# Antibody substitutions against a Ferrovum transcriptional regulator

Our target is a transcriptional regulator from Ferrovum, possibly one domain of it: MKPILLAYLRTLSVSQKDELAHACNTSIGYIRKACSKGQLLSPERCVLIEQISQGVVTRKDLRPDDWHLIWPEKKQDWSMPLTQGSTN

Our starting binder is an antibody Fv: VH: EVQLVESGGGLVQPGGSLRLSCAASGFTLSSYTMNWVRQAPGKGLEWVANINVVTGRAYYVDSVRGRFTISRDNAKNSLYLQMNSLRAEDTAVYYCARGYIDGDGSVTRLFAYWGQGTLVTVSS VL: DIQMTQSPSTLSASVGDRVTITCRASQSIYYFLAWYQQKPRKAPKLLIYKTSYLISGVPSRFSGSGSGTEFTLTISSLQPDDFATYYCQQGFAAPVTFGGGTKVEIK

Folding the sequences together gives this model.
Amino acid sequence: MKPILLAYLRTLSVSQKDELAHACNTSIGYIRKACSKGQLLSPERCVLIEQISQGVVTRKDLRPDDWHLIWPEKKQDWSMPLTQGSTN
Amino acid sequence: EVQLVESGGGLVQPGGSLRLSCAASGFTLSSYTMNWVRQAPGKGLEWVANINVVTGRAYYVDSVRGRFTISRDNAKNSLYLQMNSLRAEDTAVYYCARGYIDGDGSVTRLFAYWGQGTLVTVSS
Amino acid sequence: DIQMTQSPSTLSASVGDRVTITCRASQSIYYFLAWYQQKPRKAPKLLIYKTSYLISGVPSRFSGSGSGTEFTLTISSLQPDDFATYYCQQGFAAPVTFGGGTKVEIK
Repeated sequence: MKPILLAYLRTLSVSQKDELAHACNTSIGYIRKACSKGQLLSPERCVLIEQISQGVVTRKDLRPDDWHLIWPEKKQDWSMPLTQGSTN
Repeated sequence: EVQLVESGGGLVQPGGSLRLSCAASGFTLSSYTMNWVRQAPGKGLEWVANINVVTGRAYYVDSVRGRFTISRDNAKNSLYLQMNSLRAEDTAVYYCARGYIDGDGSVTRLFAYWGQGTLVTVSS
Repeated sequence: DIQMTQSPSTLSASVGDRVTITCRASQSIYYFLAWYQQKPRKAPKLLIYKTSYLISGVPSRFSGSGSGTEFTLTISSLQPDDFATYYCQQGFAAPVTFGGGTKVEIK
């Protein structure tokens, strides 16, 4: 969890960090503290971080031990629909 | 089927303005991060702008910030790029492209669906 | 911004050849690299994401490898349909950036 989230945060401006934290209804300081103390972020925040980061940080990255219990539908992997006539 | 159709390209003088449109079908445009990507004739690809699906905020490459405005109209399922103060270096084919966020975070900042592109020529 | 340097810029090859294209990032992008194929007057087509994962329907002769700052696209046995321009793209940091392209031409 910690390495990729912290690496991603380093790519953001101060304004972008604040936007991410506000969208997650929290502060950047709380997110950093959770990383340093090994605390899990809530499932809702994990989904939001994944969406805002466009998958650079995934909910699996944030909750490696229990993502499959929270999101069992994601056990089905990972075929990306091709262009032209594909729907999601 | 997912389709993206760009329109609004053409010939314009330096300093002029142009508005590009991208009509989306086969999906709800507001559910995805939408992008503009351009390619100067005979050159490589350059990302231009997007609207983040979660925050609704617009982001721009530095060379167009303050001159271009990305927007969307959810009722018309369409994406727009308003281009002001155009310069010769803005000459390119402009593509509308959809990001992919369909539930699995291992697929990120990708352009899996593209329109056919619309040519913008900025010349005296 | 993360600069993507692609080499060679042009490559001449024959059907059946093994082709290797390289892409170098100005800083670590971990595994967040994609490869696109583009034919004249067409939009790019996504081939590979996350360095090595083939998009469904892409022929198995295409493969990707690398990590950090050094990445390769390999075509194990070039086919007539593979003559095109190839672009790498990093997706780790905004703005997303592309390599300058590699044109694969018939010898």

Let's look at the site. The light chain meets a largely nonpolar patch of target I4, A7, T11 and V56. Heavy CDR-H2 reaches target E19, Q51 and I52, while CDR-H3 lies against target Q54, K74 and W78.

Every structure here is computed, and every verdict on binding is drawn from those models without any measurement. Numbering is sequential along each chain. Residues marked heavy or light belong to the antibody, and each mutant is built on, and compared with, the baseline, our best design so far.

## Heavy Y32V + light G91F

This pair is predicted to be tolerated. Heavy Y32 only grazes target N88, and valine makes no lasting contact. Light 91 brushes target V56 whether it is glycine or phenylalanine. The pose shifts and heavy D104 leaves target W78, but both substitutions seem peripheral. We keep the baseline.

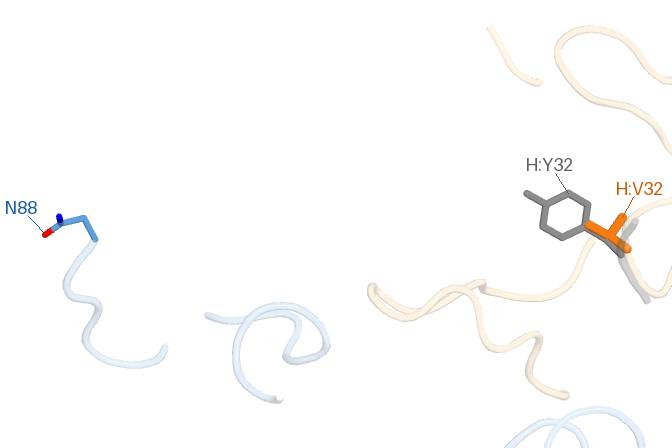
Heavy Y32V near target N88, with the old side chain gray, the new one orange and target residues blue. Throughout, dashed lines are the polar contacts of just the one model drawn; the discussion ignores those that don't recur across predictions.

## Heavy G103L + light Y30K

This mutant is a poorer predicted binder. Heavy G103 has no stable contact in the baseline, while light Y30 rests against target A7. Lysine may suit that nonpolar spot badly, but the mutant's pose is too uncertain to tell.

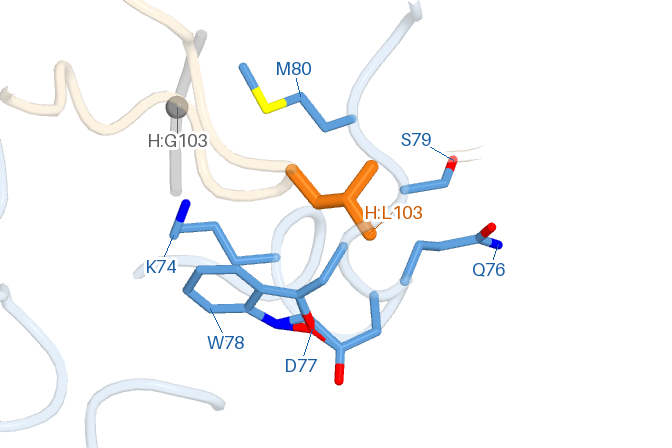
Heavy G103L, overlaid on the baseline pose, with target K74 and Q76 to M80.

## Heavy Y100D + heavy Y113L

With these two, computed binding is about unchanged. Heavy 100 has no lasting contact before or after, and leucine gives up only the faint touch of heavy Y113 on target Q84 and S86. Heavy D104 comes off target W78. Neither tyrosine appears important here, and the baseline stands.

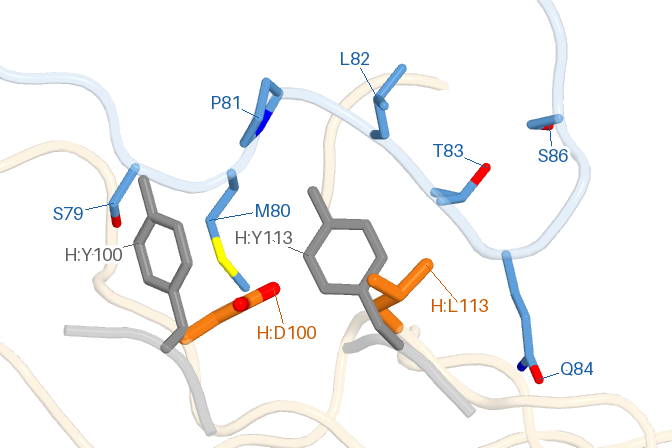
Heavy Y100D + Y113L beside target S79 to Q84 and S86.

## Heavy V53L + heavy V107P

Here the modelled interaction gets much stronger. Heavy 53 stays out of contact, but where heavy V107 skims target Q54, proline sits against target E50, Q51 and Q54. The pose shifts: heavy G103 hydrogen-bonds to target W78, backbone to backbone, and heavy D104 trades W78 for a salt bridge with target K60. Heavy D102 also approaches the like-charged target D77.

Proline restricts the backbone and may hold CDR-H3 in a useful shape, though we cannot separate it from the leucine. Both go into the new baseline.

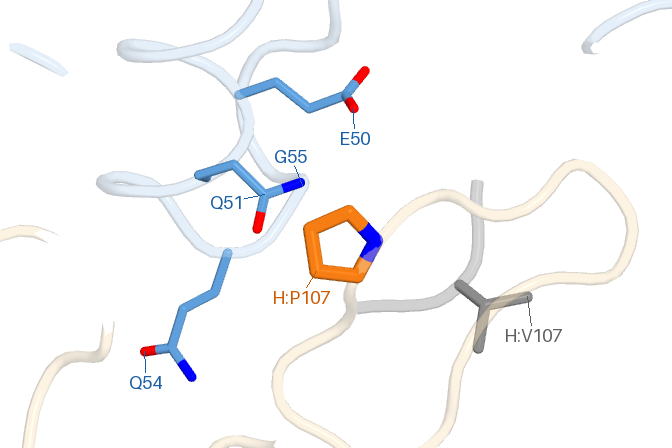
Heavy V107P with target E50, Q51, Q54 and G55, the old binder overlaid on the new pose.

## Heavy T33V + heavy S106G

Computed binding goes down sharply with this pair. Heavy 33 just brushes target Q54 either way, but glycine cannot make the hydrogen bond from heavy S106 to target K74. The pose moves, and the new links to target W78 and K60 disappear. The serine may help anchor the loop.

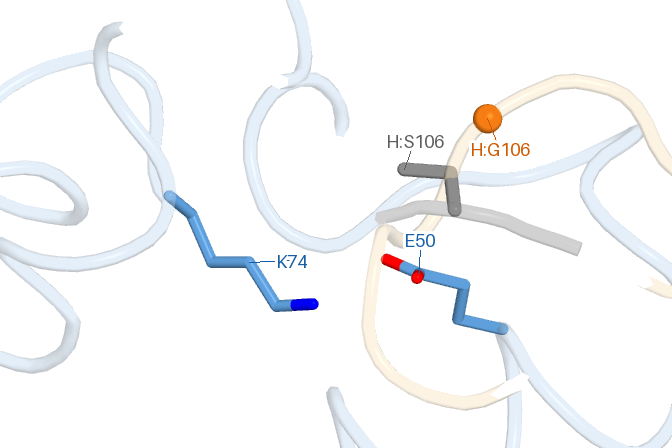
Heavy S106G with target E50 and K74.

## Heavy G105P + light Y30F

Together these are predicted to be very damaging. Phenylalanine at light 30 still lies against target I4 and A7, and heavy 105 makes only glancing contacts before and after. Yet the pose shifts, and heavy G103 and D104 lose their bonds to target W78 and K60. Perhaps this turn needs glycine's backbone freedom.

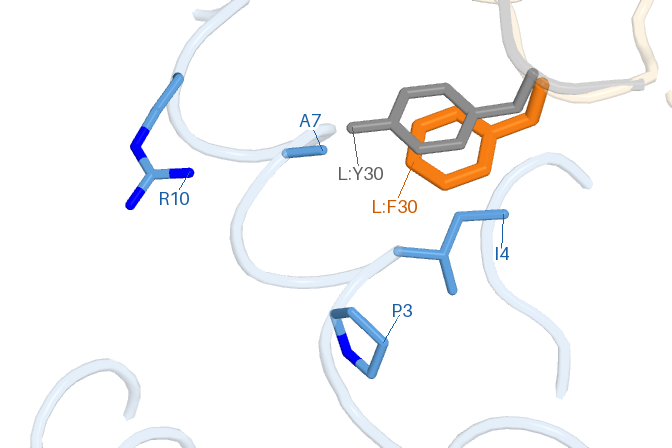
Light Y30F with target P3, I4, A7 and R10.

## Heavy R57S + heavy G103P

The modelled interaction holds about steady. Heavy 57 exchanges its salt bridge with target E19 for a hydrogen bond, and proline at heavy 103 loses the backbone bonds to target W78 and S79. In the shifted pose, heavy T55, Y59 and D104 settle against target I52, Q16 and W78 respectively, which may compensate. Neither substitution is kept.

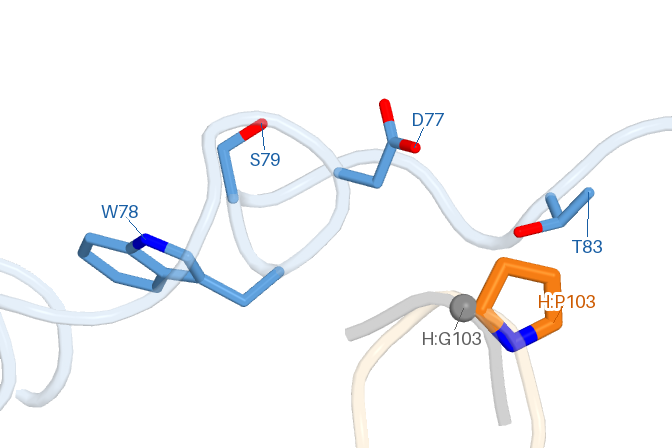
Heavy G103P with target D77, W78, S79 and T83.

## Heavy N52L + heavy A112G

This combination is predicted to be advantageous. Heavy N52 hydrogen-bonds to the backbone of target I52, whereas leucine leans on target Q54. Glutamine has a nonpolar stem, and covering it may be worth more than that bond. Heavy 112 makes no stable contact in either form, although an indirect effect is possible. We carry both forward.

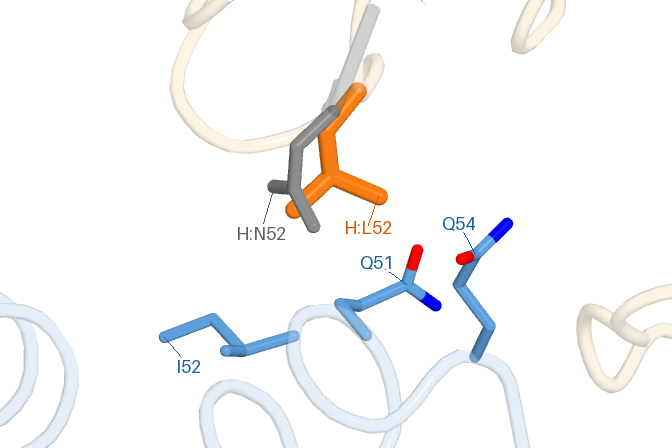
Heavy N52L with target Q51, I52 and Q54.

## Light F92W + light A93Q

The result is a poorer predicted binder. Light F92 covers target A7, T11 and V56, and tryptophan extends that to I4 and Y8. Light 93 stays on target T11. But the pose shifts, light Y30 loses target I4, and heavy R109 loses its hydrogen bond to the backbone of target S53. The extra bulk may displace neighbouring contacts.

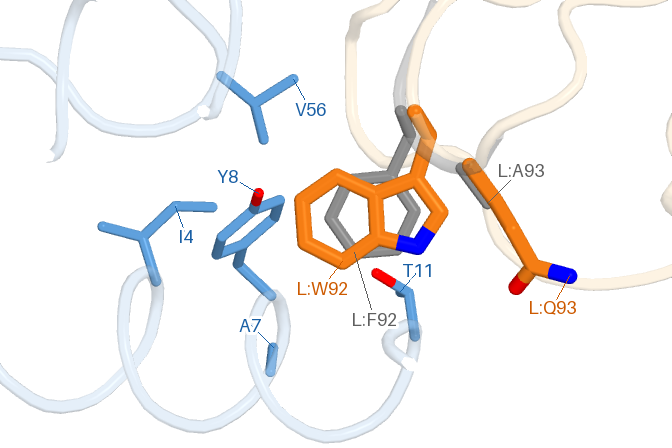
Light F92W + A93Q with target I4, A7, Y8, T11 and V56.

## Heavy L52T + heavy S106H

With this mutant the modelled interaction gets far weaker. Threonine gives up the leucine's contact with target Q54, and histidine only grazes target K74, where serine makes a hydrogen bond. As the pose moves, heavy D104 also loses its salt bridge to that lysine. Either substitution could be responsible.

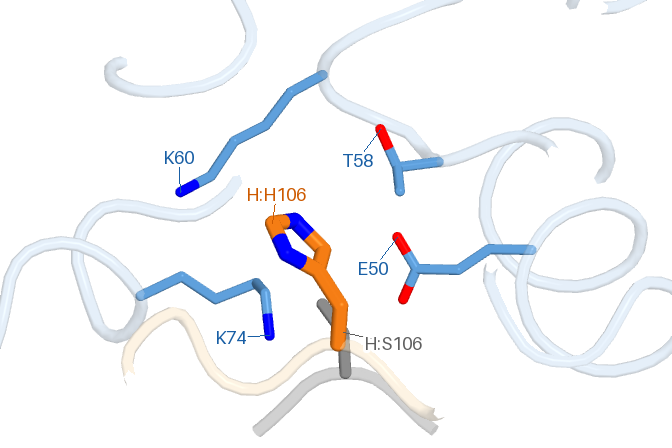
Heavy S106H with target E50, T58, K60 and K74.

## Light Y30N + light F92Y

Computed binding goes down steeply. In the baseline, these rings cover target I4, A7, T11 and V56 between them. Both replacements are more polar, plausibly a poor match for that surface, but there is no reliable pose to confirm it.

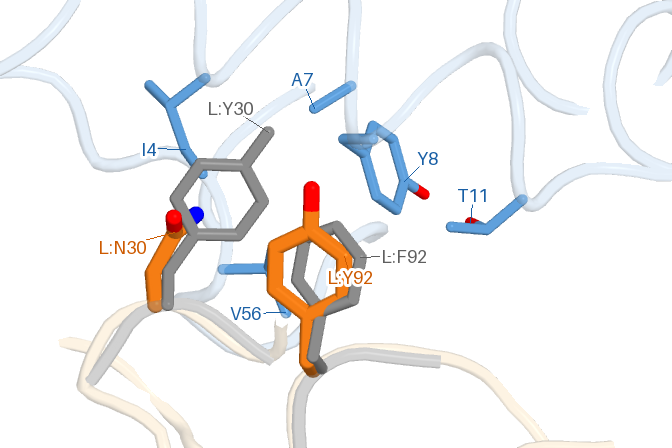
Light Y30N + F92Y, overlaid on the baseline pose, with target I4, A7, Y8, T11 and V56.

## Heavy D104G + light F32N

This is a much poorer predicted binder. Glycine removes the salt bridges from heavy D104 to target K60 and K74. Asparagine only skims target I4 and V56, which light F32 covers. The pose shifts, loosening heavy L52, V54 and P107 too. Charge pairing and nonpolar contact go together, so we cannot apportion the loss.

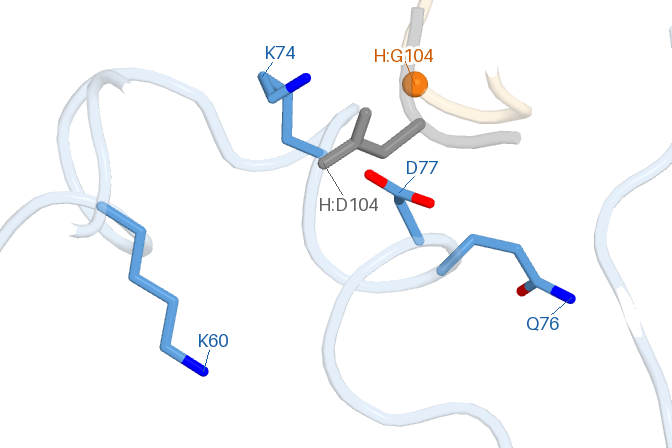
Heavy D104G with target K60, K74, Q76 and D77.

## Heavy D102N + heavy D104N

Neutralizing these aspartates is predicted to be damaging. Both lie near target D77, so you might expect relief from repulsion. But the salt bridges from heavy D104 to target K60 and K74 vanish, and heavy S106 loses K74 too. In the shifted pose, both asparagines hydrogen-bond to target E50. Attraction to the lysines apparently outweighs the repulsion.

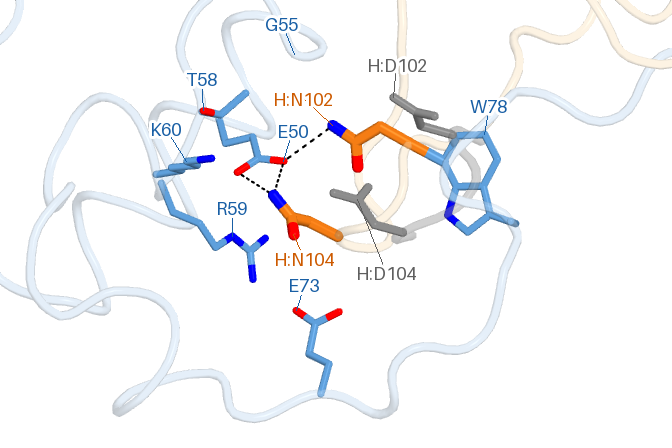
Heavy D102N + D104N with target E50, G55, T58, R59, K60, E73 and W78.

## Heavy P107L + light L54M

The modelled interaction gets much weaker here. Leucine makes only glancing contacts where heavy P107 fits against target E50, Q51 and Q54. Light 54 goes from no stable contact to brushing target P81 and L82. The pose shifts, and hydrogen bonds to target K74 and the salt bridge to K60 break, again suggesting that proline organizes CDR-H3.

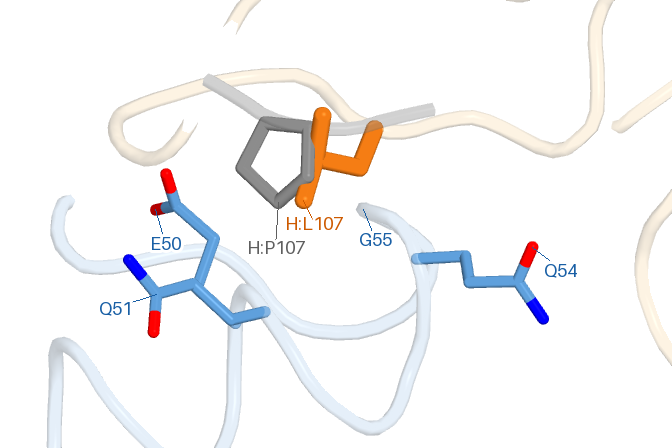
Heavy P107L with target E50, Q51, Q54 and G55.

## Heavy G103A + light F92Q

For this pair, computed binding goes down a long way. Heavy 103 loses its backbone bond to target W78, and glutamine at light 92 merely skirts target A7, T11 and V56. Light F32 also leaves target I4, and heavy R109 loses its bond to target S53. Since the W78 bond was expendable in an earlier mutant, the missing ring is the likelier cause.

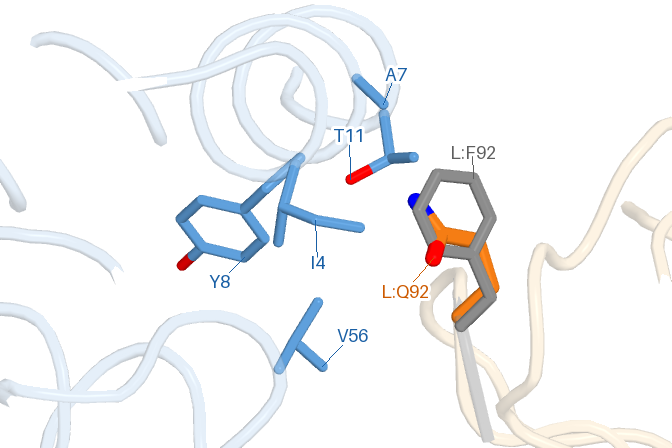
Light F92Q with target I4, A7, Y8, T11 and V56.

## Heavy S106G + light F32W

These substitutions give a far poorer predicted binder. Glycine removes the hydroxyl that bonds to target K74, and tryptophan enlarges the ring lying on target I4 and V56. The pose is unreliable, and heavy S106G has fared badly with another partner, so we learn little about tryptophan itself.

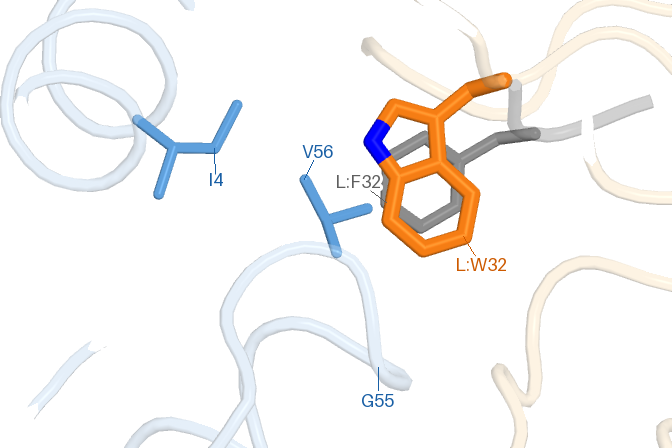
Light F32W with target I4, G55 and V56.

## Light Y49E + light F92Y

This mutant is predicted to be severely damaging. Glutamate at framework position light 49 loses only a faint touch on target S79. Tyrosine at light 92 keeps the phenylalanine's contacts and adds a hydrogen bond to the backbone of target A7. The pose shifts, but the contacts do not explain so large a drop.

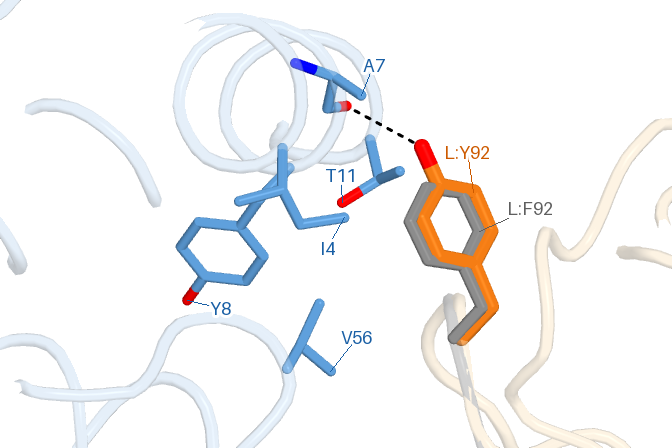
Light F92Y with target I4, A7, Y8, T11 and V56.

## The design we end with

The best design carries heavy N52L + V53L + V107P + A112G. It is a far better predicted binder than the start, with a confidently modelled interface.

Its sequence is: VH: EVQLVESGGGLVQPGGSLRLSCAASGFTLSSYTMNWVRQAPGKGLEWVANILLVTGRAYYVDSVRGRFTISRDNAKNSLYLQMNSLRAEDTAVYYCARGYIDGDGSPTRLFGYWGQGTLVTVSS VL: DIQMTQSPSTLSASVGDRVTITCRASQSIYYFLAWYQQKPRKAPKLLIYKTSYLISGVPSRFSGSGSGTEFTLTISSLQPDDFATYYCQQGFAAPVTFGGGTKVEIK

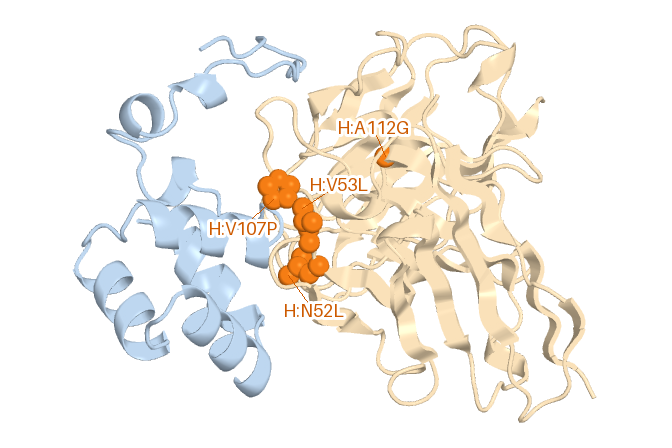
The final complex, with the target pale blue, the binder pale orange and side chains that differ from the start as orange spheres.

## What this target wants

Because substitutions came in pairs, preferences at single positions remain inferences. Over target I4, A7, T11 and V56, the predictions favor aromatic rings: light Y30, F32 and F92. Every mutant altering one of them has weaker computed binding, whether the replacement is bulkier, more polar or very similar.

Around target E50, Q51, I52 and Q54, they favor nonpolar side chains, with proline at heavy 107 and leucine at heavy 52 alongside heavy V54. Target K60 and K74 appear to want a negative charge at heavy 104, supported by a small hydroxyl side chain at heavy 106, with glycine between them. Target E19 seems less demanding, accepting arginine or serine at heavy 57.

The models argue against neutralizing heavy D104, putting proline at heavy 105, or disturbing the light chain's rings. They also caution against chasing extra contacts, since several mutants gain some and still bind less well in prediction.